# A helical minibinder for a plant translocase subunit

The starting design is an 81-residue minibinder that lays two helices against its target, a mitochondrial import inner membrane translocase subunit from flowering plants.

Target sequence: MDTPELQQFLEQEKQKMMVSEMVGKLTNVCWDKCITSTPGSKFSSGETTCLTNCAQRYLDMSVIIAKRFQMQ

Starting design: NKKAKLIAEYNVILAEVFVYLAEEGGEEAKALVKYMLEFLIEGLEKMKEKFEKKPPSEEVEEAIEALEEAKEKVEEAKESV

Predicted complex (target, then binder):
């Protein structure tokens, strides 16, 4: 027997889990793609550019996909 | 130590990309970006807490400082959204 407040809380928790899963996957995918050798104490300019571009493309794809499923 | 500094830097890079998404997106994208930035902030805080429980050393203090600086930058990014 669910109250409206409980339903809203559970939906918010589900959204947070989905976001954390997406960010975790994005982080791992871009690291594996861009960090091909042992990094130093800082990212090189090439590594920074690669990570930035990878994250941008990943998120552009995810927003488009999310919008299409929300149109159901 | 050095891994913590790289993780801190990576989180700042991600925060900047997330803000870019919010600038191009509508209200739904901004709401999503705020959740994503909160996730980064929570992760940085949890990692900082793990280092705070370690025996004090210059390396541990440098890691804590890098993580706190990264958290502050991500919080500023969230406020800009």
């Amino acid at each position: 027997m669910d109250t409206p407040e409980l339903q809203q809380f559970l939906e918010q928790e589900k959204q947070k889990m989905m976001v954390s899963e997406m960010v975790g996957k994005l982080t791992n995918v871009c690291w594996d793609k861009c960090i091909t050798s042992t990094p130093g104490s800082k990212f090189s300019s090439g590594e920074t550019t690669c990570l930035t571009n990878c994250a941008q493309r990943y998120l552009d794809m995810s927003v488009i996909i999310a919008k299409r499923f929300q149109m159901q | 130590n050095k891994k913590a500094k790289l993780i801190a830097e990576y989180n700042v890079i991600l925060a900047e990309v997330f803000v870019y998404l919010a600038e191009e997106g509508g209200e739904e994208a901004k709401a999503l970006v705020k959740y994503m930035l909160e996730f980064l902030i929570e992760g940085l805080e949890k990692m900082k807490e793990k280092f705070e429980k370690k025996p004090p050393s210059e390396e541990v203090e440098e890691a804590i400082e890098a993580l706190e600086e990264a958290k502050e930058k991500v919080e500023e990014a969230k406020e800009s959204v």

All structures here are predicted, and every verdict on binding is computed from their interfaces, not measured.

The binder's first helix runs from a target loop, Pro39 to Phe43, along the target helix that carries Thr48, Gln56 and Leu59. Its second helix brings Tyr35, Met36 and Phe39 against the target's stretch from Lys16 to Val23. Each round makes a swap in the binder and compares the variant with the best design so far.

## Round 1: isoleucine 13 to tryptophan

Ile13, on the binder's first helix, rests against the target's Phe43, Thr48 and Leu51. With tryptophan there, predicted binding is much weaker than for the starting design. No reliable pose emerges, so the new contacts are unknown, but the double ring is probably too large for the space. Isoleucine stays.

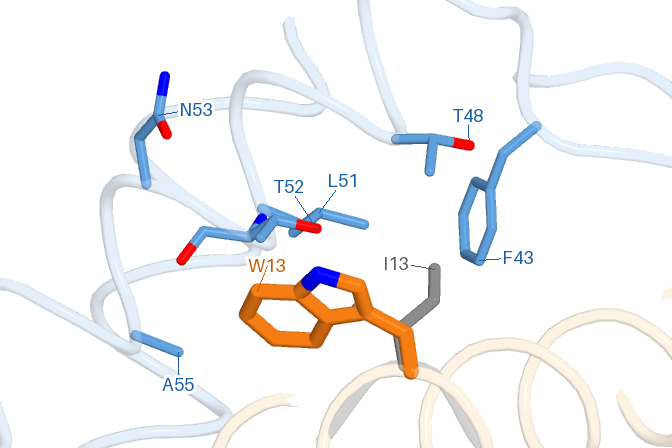
Isoleucine 13 (gray) to tryptophan (orange), overlaid on the earlier pose, with target residues including Phe43, Thr48 and Leu51 in blue. The close-ups each come from a single predicted structure, whose polar contacts are dashed; only those that persist from model to model count as bonds in the text.

## Round 2: tyrosine 20 to phenylalanine

Farther along that helix, Tyr20 leans on the target's Gln56. Removing its hydroxyl leaves the modelled interface about as good as before. Phenylalanine only grazes Gln56, which suggests that neither the hydroxyl nor close packing matters much here. The swap is not kept.

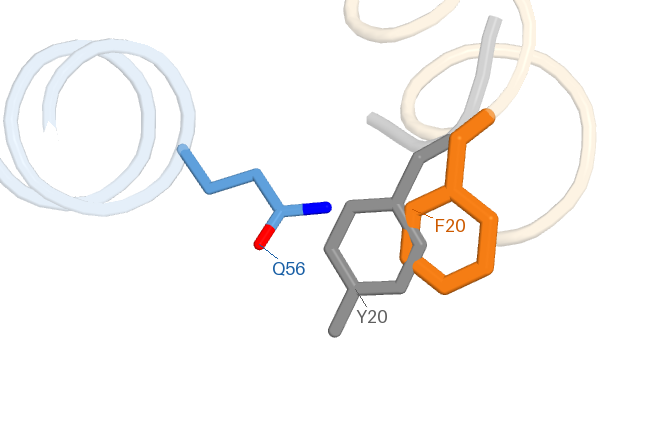
Tyrosine 20 to phenylalanine, beside the target's Gln56.

## Round 3: leucine 14 to valine

The binder's Leu14, also on the first helix, lightly brushes the target's Leu26, Thr27 and Ala55. The valine variant comes out far behind in the prediction and is dropped. It has no dependable pose, and such faint contacts hardly explain the loss. Valine's shorter reach or poorer fit to a helix may be responsible.

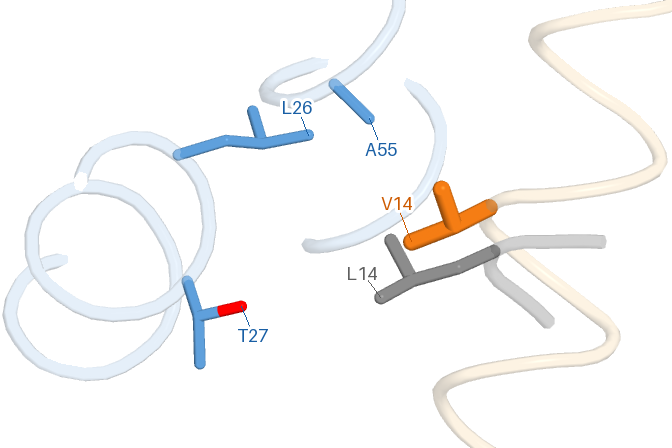
Leucine 14 to valine, near the target's Leu26, Thr27 and Ala55.

## Round 4: phenylalanine 18 to leucine

A turn along, the binder's Phe18 spans Val23 and Leu59, which lie on different target helices. With leucine, the modelled interface deteriorates sharply, and the binder's placement becomes uncertain. Leucine is still hydrophobic, so the broad ring seems to be what bridges this gap. Phe18 remains.

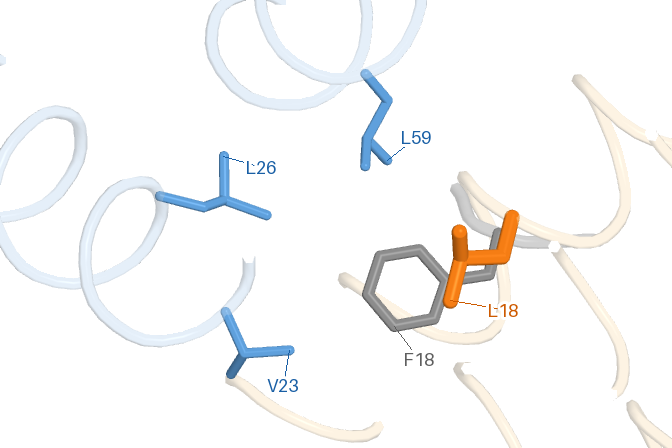
Phenylalanine 18 to leucine, with the target's Val23, Leu26 and Leu59.

## Round 5: leucine 6 to phenylalanine

Early in the binder's first helix, Leu6 nestles against the target loop at Pro39, Ser41, Lys42 and Phe43. Phenylalanine scores far below the best design so far and is set aside. The prediction offers no trustworthy arrangement of the chains; a rigid ring may simply not fit where leucine does.

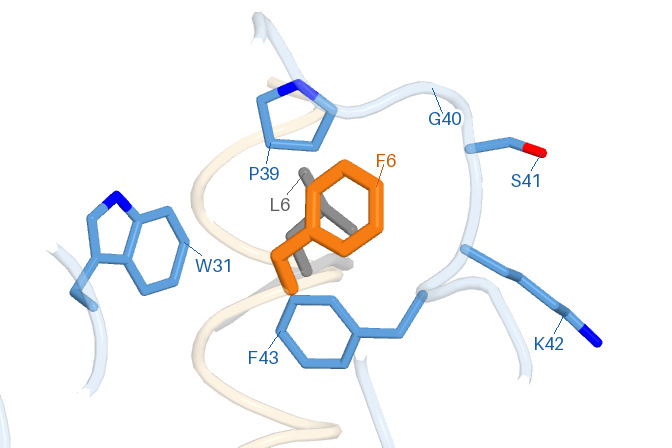
Leucine 6 to phenylalanine, by the target's Trp31 and its loop from Pro39 to Phe43.

## Round 6: tyrosine 10 to isoleucine

Tyr10, on the binder's first helix, sits among the target's Thr27, Trp31, Phe43 and Leu51 and hydrogen-bonds to the backbone of Thr27 and Trp31. Predicted binding is far weaker with isoleucine, and no convincing pose appears. Isoleucine lacks both the ring and the hydroxyl, and either loss could be to blame. Tyrosine is retained.

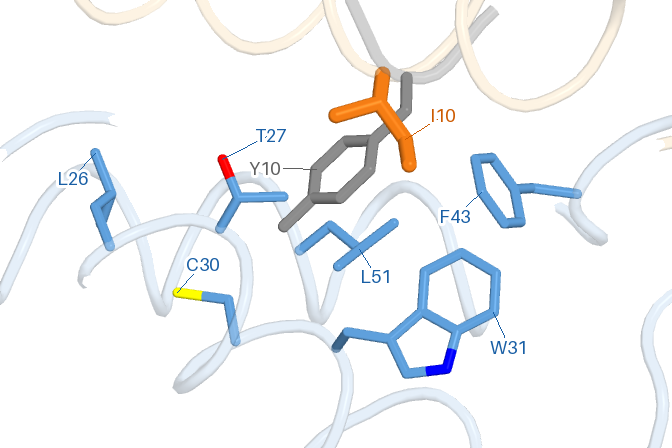
Tyrosine 10 to isoleucine, among the target's Thr27, Trp31, Phe43 and Leu51.

## Round 7: glutamate 9 to methionine

Next door, the binder's Glu9 lies against the target's Phe43 and hydrogen-bonds to its backbone. Methionine comes out behind in the prediction and is not adopted. It touches the target's Lys42 and Phe43, but the hydrogen bond is gone, and the binder's Leu6 loses the target's Ser41. A polar side chain may seat this loop better.

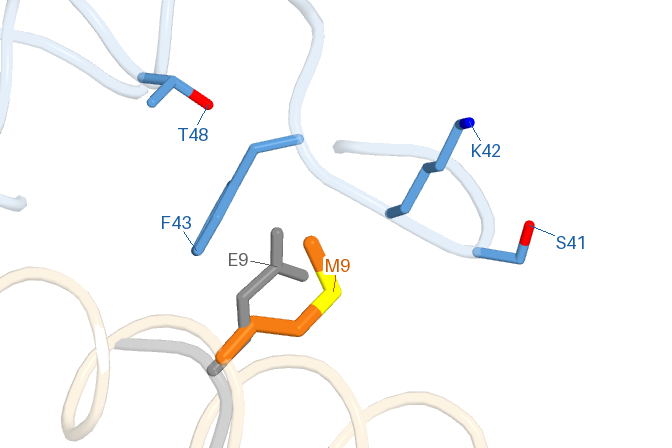
Glutamate 9 to methionine, near the target's Ser41, Lys42 and Phe43.

## Round 8: leucine 14 to tyrosine

This swap puts an aromatic ring where the binder's Leu14 skims the target's Leu26, Thr27 and Ala55. The modelled interface deteriorates badly, leaving no pose to trust. Since the smaller valine also fares poorly, the position appears to need something close to leucine's size and shape. Leu14 stays.

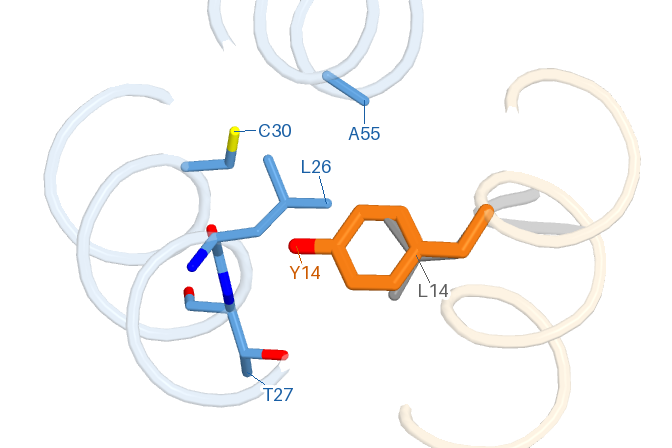
Leucine 14 to tyrosine, with the target's Leu26, Thr27, Cys30 and Ala55.

## Round 9: leucine 21 to asparagine

Late in the binder's first helix, Leu21 contacts the target's Leu59 and Val63. With asparagine, predicted binding is stronger. The new side chain keeps Leu59, gives up Val63 and forms a hydrogen bond to the target's Gln56. Pairing the two amides plausibly outweighs the lost hydrophobic contact. This variant becomes the best design so far, and Asn21 is carried forward.

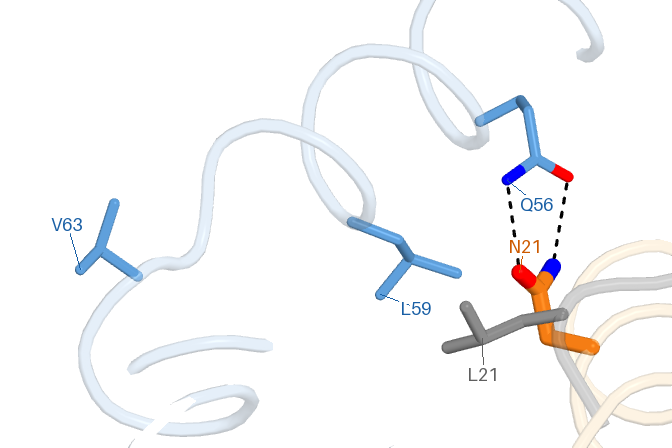
Leucine 21 to asparagine, beside the target's Gln56, Leu59 and Val63.

## Round 10: isoleucine 13 to phenylalanine

In the Asn21 design, the binder's Ile13 meets the target's Phe43 and Thr48. The phenylalanine variant scores far below that design and cannot be placed with confidence. Together with the tryptophan result, this points to a space too tight for an aromatic ring. The swap is discarded.

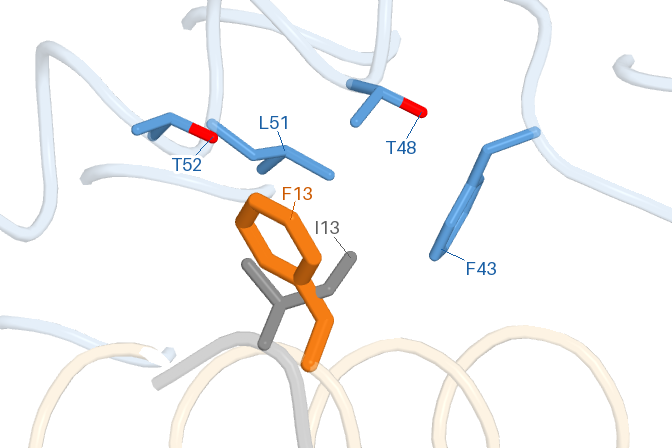
Isoleucine 13 to phenylalanine, among the target's Phe43, Thr48, Leu51 and Thr52.

## Round 11: glutamate 38 to phenylalanine

Glu38, on the binder's second helix, makes no lasting contact with the target. Phenylalanine comes out roughly level in the prediction. The ring finds no steady partner either, which probably explains why so different a side chain matters so little. The design keeps glutamate.

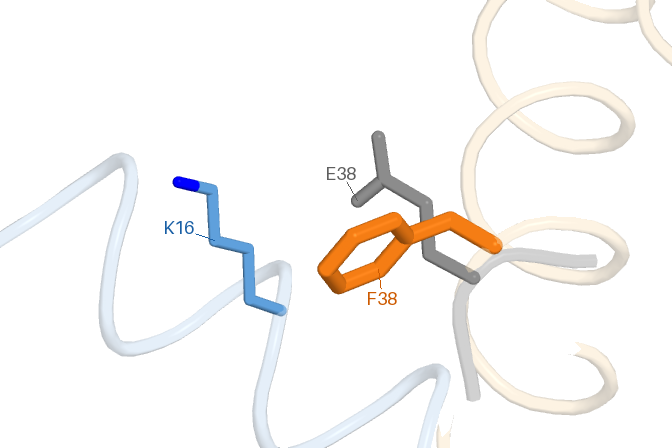
Glutamate 38 to phenylalanine, shown with the target's Lys16.

## Round 12: tyrosine 20 to glutamate

The binder's Tyr20 only just reaches the target's Gln56 in the best design so far. With glutamate, predicted binding is essentially unchanged, so tyrosine stays. The new residue has no consistent contact with the target. As phenylalanine is tolerated too, this position seems to contribute little.

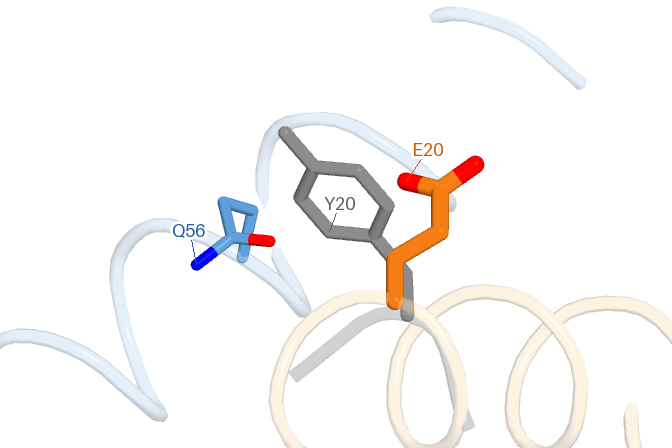
Tyrosine 20 to glutamate, shown with the target's Gln56.

## Round 13: leucine 6 to aspartate

Here a short, charged side chain replaces the binder's Leu6, which tucks against the target's Pro39, Ser41, Lys42 and Phe43. The variant falls far behind in the prediction, with no settled pose. Burying a charge against proline and phenylalanine is likely costly, even with a lysine nearby. Leucine, which is kept, seems to offer both the shape and the nonpolar surface this loop needs.

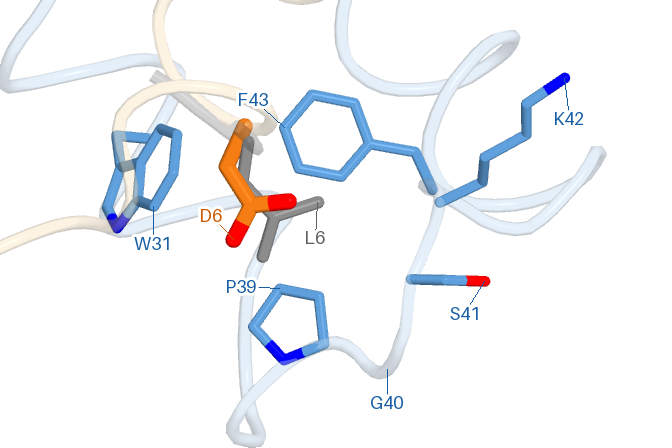
Leucine 6 to aspartate, by the target's Trp31 and its loop from Pro39 to Phe43.

## Round 14: phenylalanine 39 to alanine

On the binder's second helix, Phe39 presses on the target's Ser20 and Val23. The modelled interface improves with alanine. Its methyl group touches the same residues, so the contacts alone do not explain the gain. Perhaps the helices settle together more easily without the ring, or alanine steadies the binder's helix. Ala39 joins Asn21 in the best design so far.

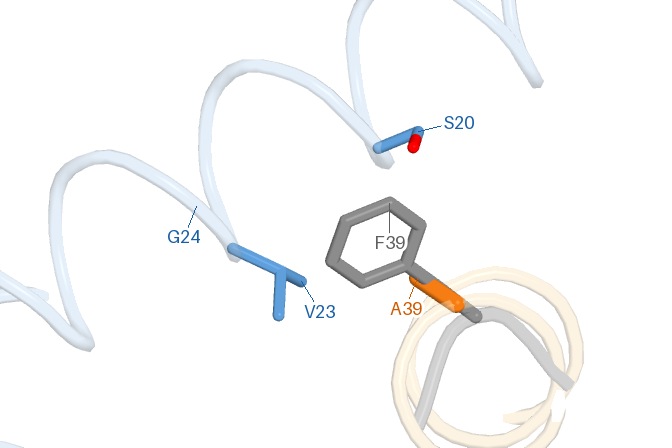
Phenylalanine 39 to alanine, opposite the target's Ser20, Val23 and Gly24.

## Round 15: methionine 36 to tyrosine

One turn earlier, the binder's Met36 lies on the target's Val19, Met22 and Val23. Predicted binding is much weaker with tyrosine, and methionine stays.

Tyrosine keeps those partners, reaches the target's Leu59 and hydrogen-bonds to its Ser62. The binder's Leu32 also meets that serine, and the binder's Tyr35 gains a hydrogen bond to the target's Gln15. However, the binder's Leu14, Phe18 and Ala39 lose the target's Thr27, Val23 and Ser20, respectively. The ring seems to win contacts nearby by shifting both binder helices out of their seat.

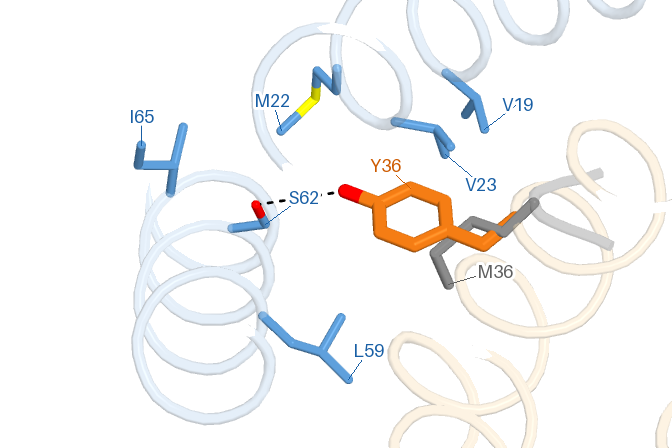
Methionine 36 to tyrosine, among the target's Val19, Met22, Val23, Leu59 and Ser62.

## Round 16: isoleucine 13 to valine

This swap trims a carbon from the binder's Ile13, which rests on the target's Phe43 and Thr48. Valine scores below the best design so far and is not taken up. It loses Phe43 and only brushes the target's Thr48 and Thr52, apparently underfilling a space that the aromatic residues overfill.

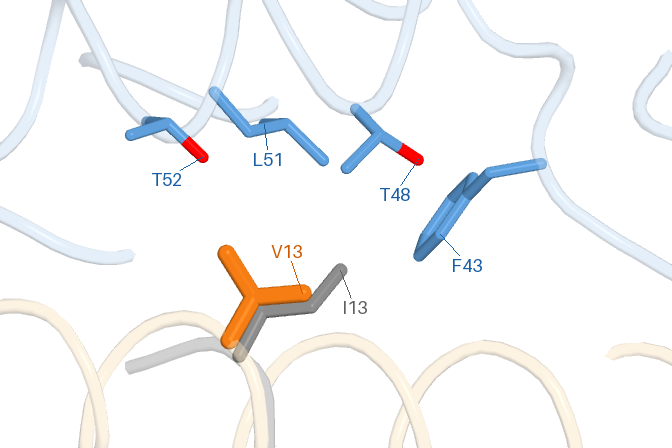
Isoleucine 13 to valine, with the target's Phe43, Thr48, Leu51 and Thr52.

## The final design and what the target wants

The best design overall carries two swaps, leucine 21 to asparagine and phenylalanine 39 to alanine. Its predicted binding is far stronger than the starting design's, and its interface is modelled with confidence.

Final design: NKKAKLIAEYNVILAEVFVYNAEEGGEEAKALVKYMLEALIEGLEKMKEKFEKKPPSEEVEEAIEALEEAKEKVEEAKESV

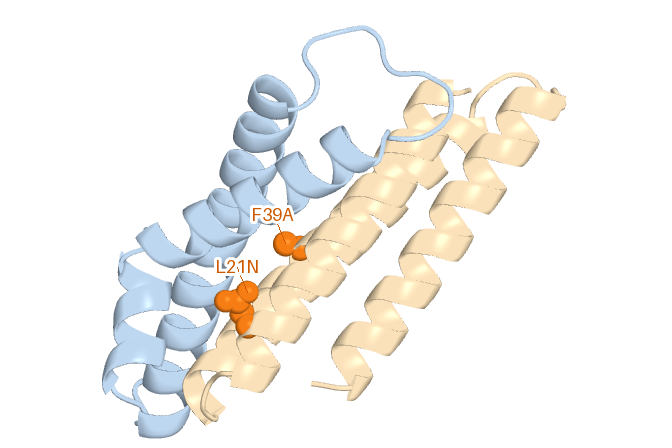
The final complex, with the target in pale blue, the binder in pale orange and the changed side chains, Asn21 and Ala39, as orange spheres.

In this model, the binder's Glu28 forms a salt bridge with the target's Arg68, the binder's Ala29 meets the target's Phe69, and the binder's Tyr35 lies along the target's Gln15, Lys16 and Val19. No swap tests these positions.

The predictions favor a closely fitted, largely hydrophobic face on the binder's first helix. That means leucine at 6 against the target loop, tyrosine at 10 reaching the target backbone, isoleucine at 13, leucine at 14, and phenylalanine at 18 bridging the target helices. Beside this core they prefer polar residues: asparagine at 21 to pair with the target's Gln56, and glutamate over methionine at 9, although its hydrogen bond is absent from the final model. On the second helix they favor flexible methionine at 36 and small alanine at 39. Binder positions 20 and 38 are indifferent to the swaps tried.

The predictions argue against aromatic bulk at binder positions 6, 13, 14 and 36, a negative charge at 6, and smaller side chains at 10, 13, 14 and 18. In these models, the target rewards side chains sized to their space, and added contacts can leave a design worse off when existing ones are lost.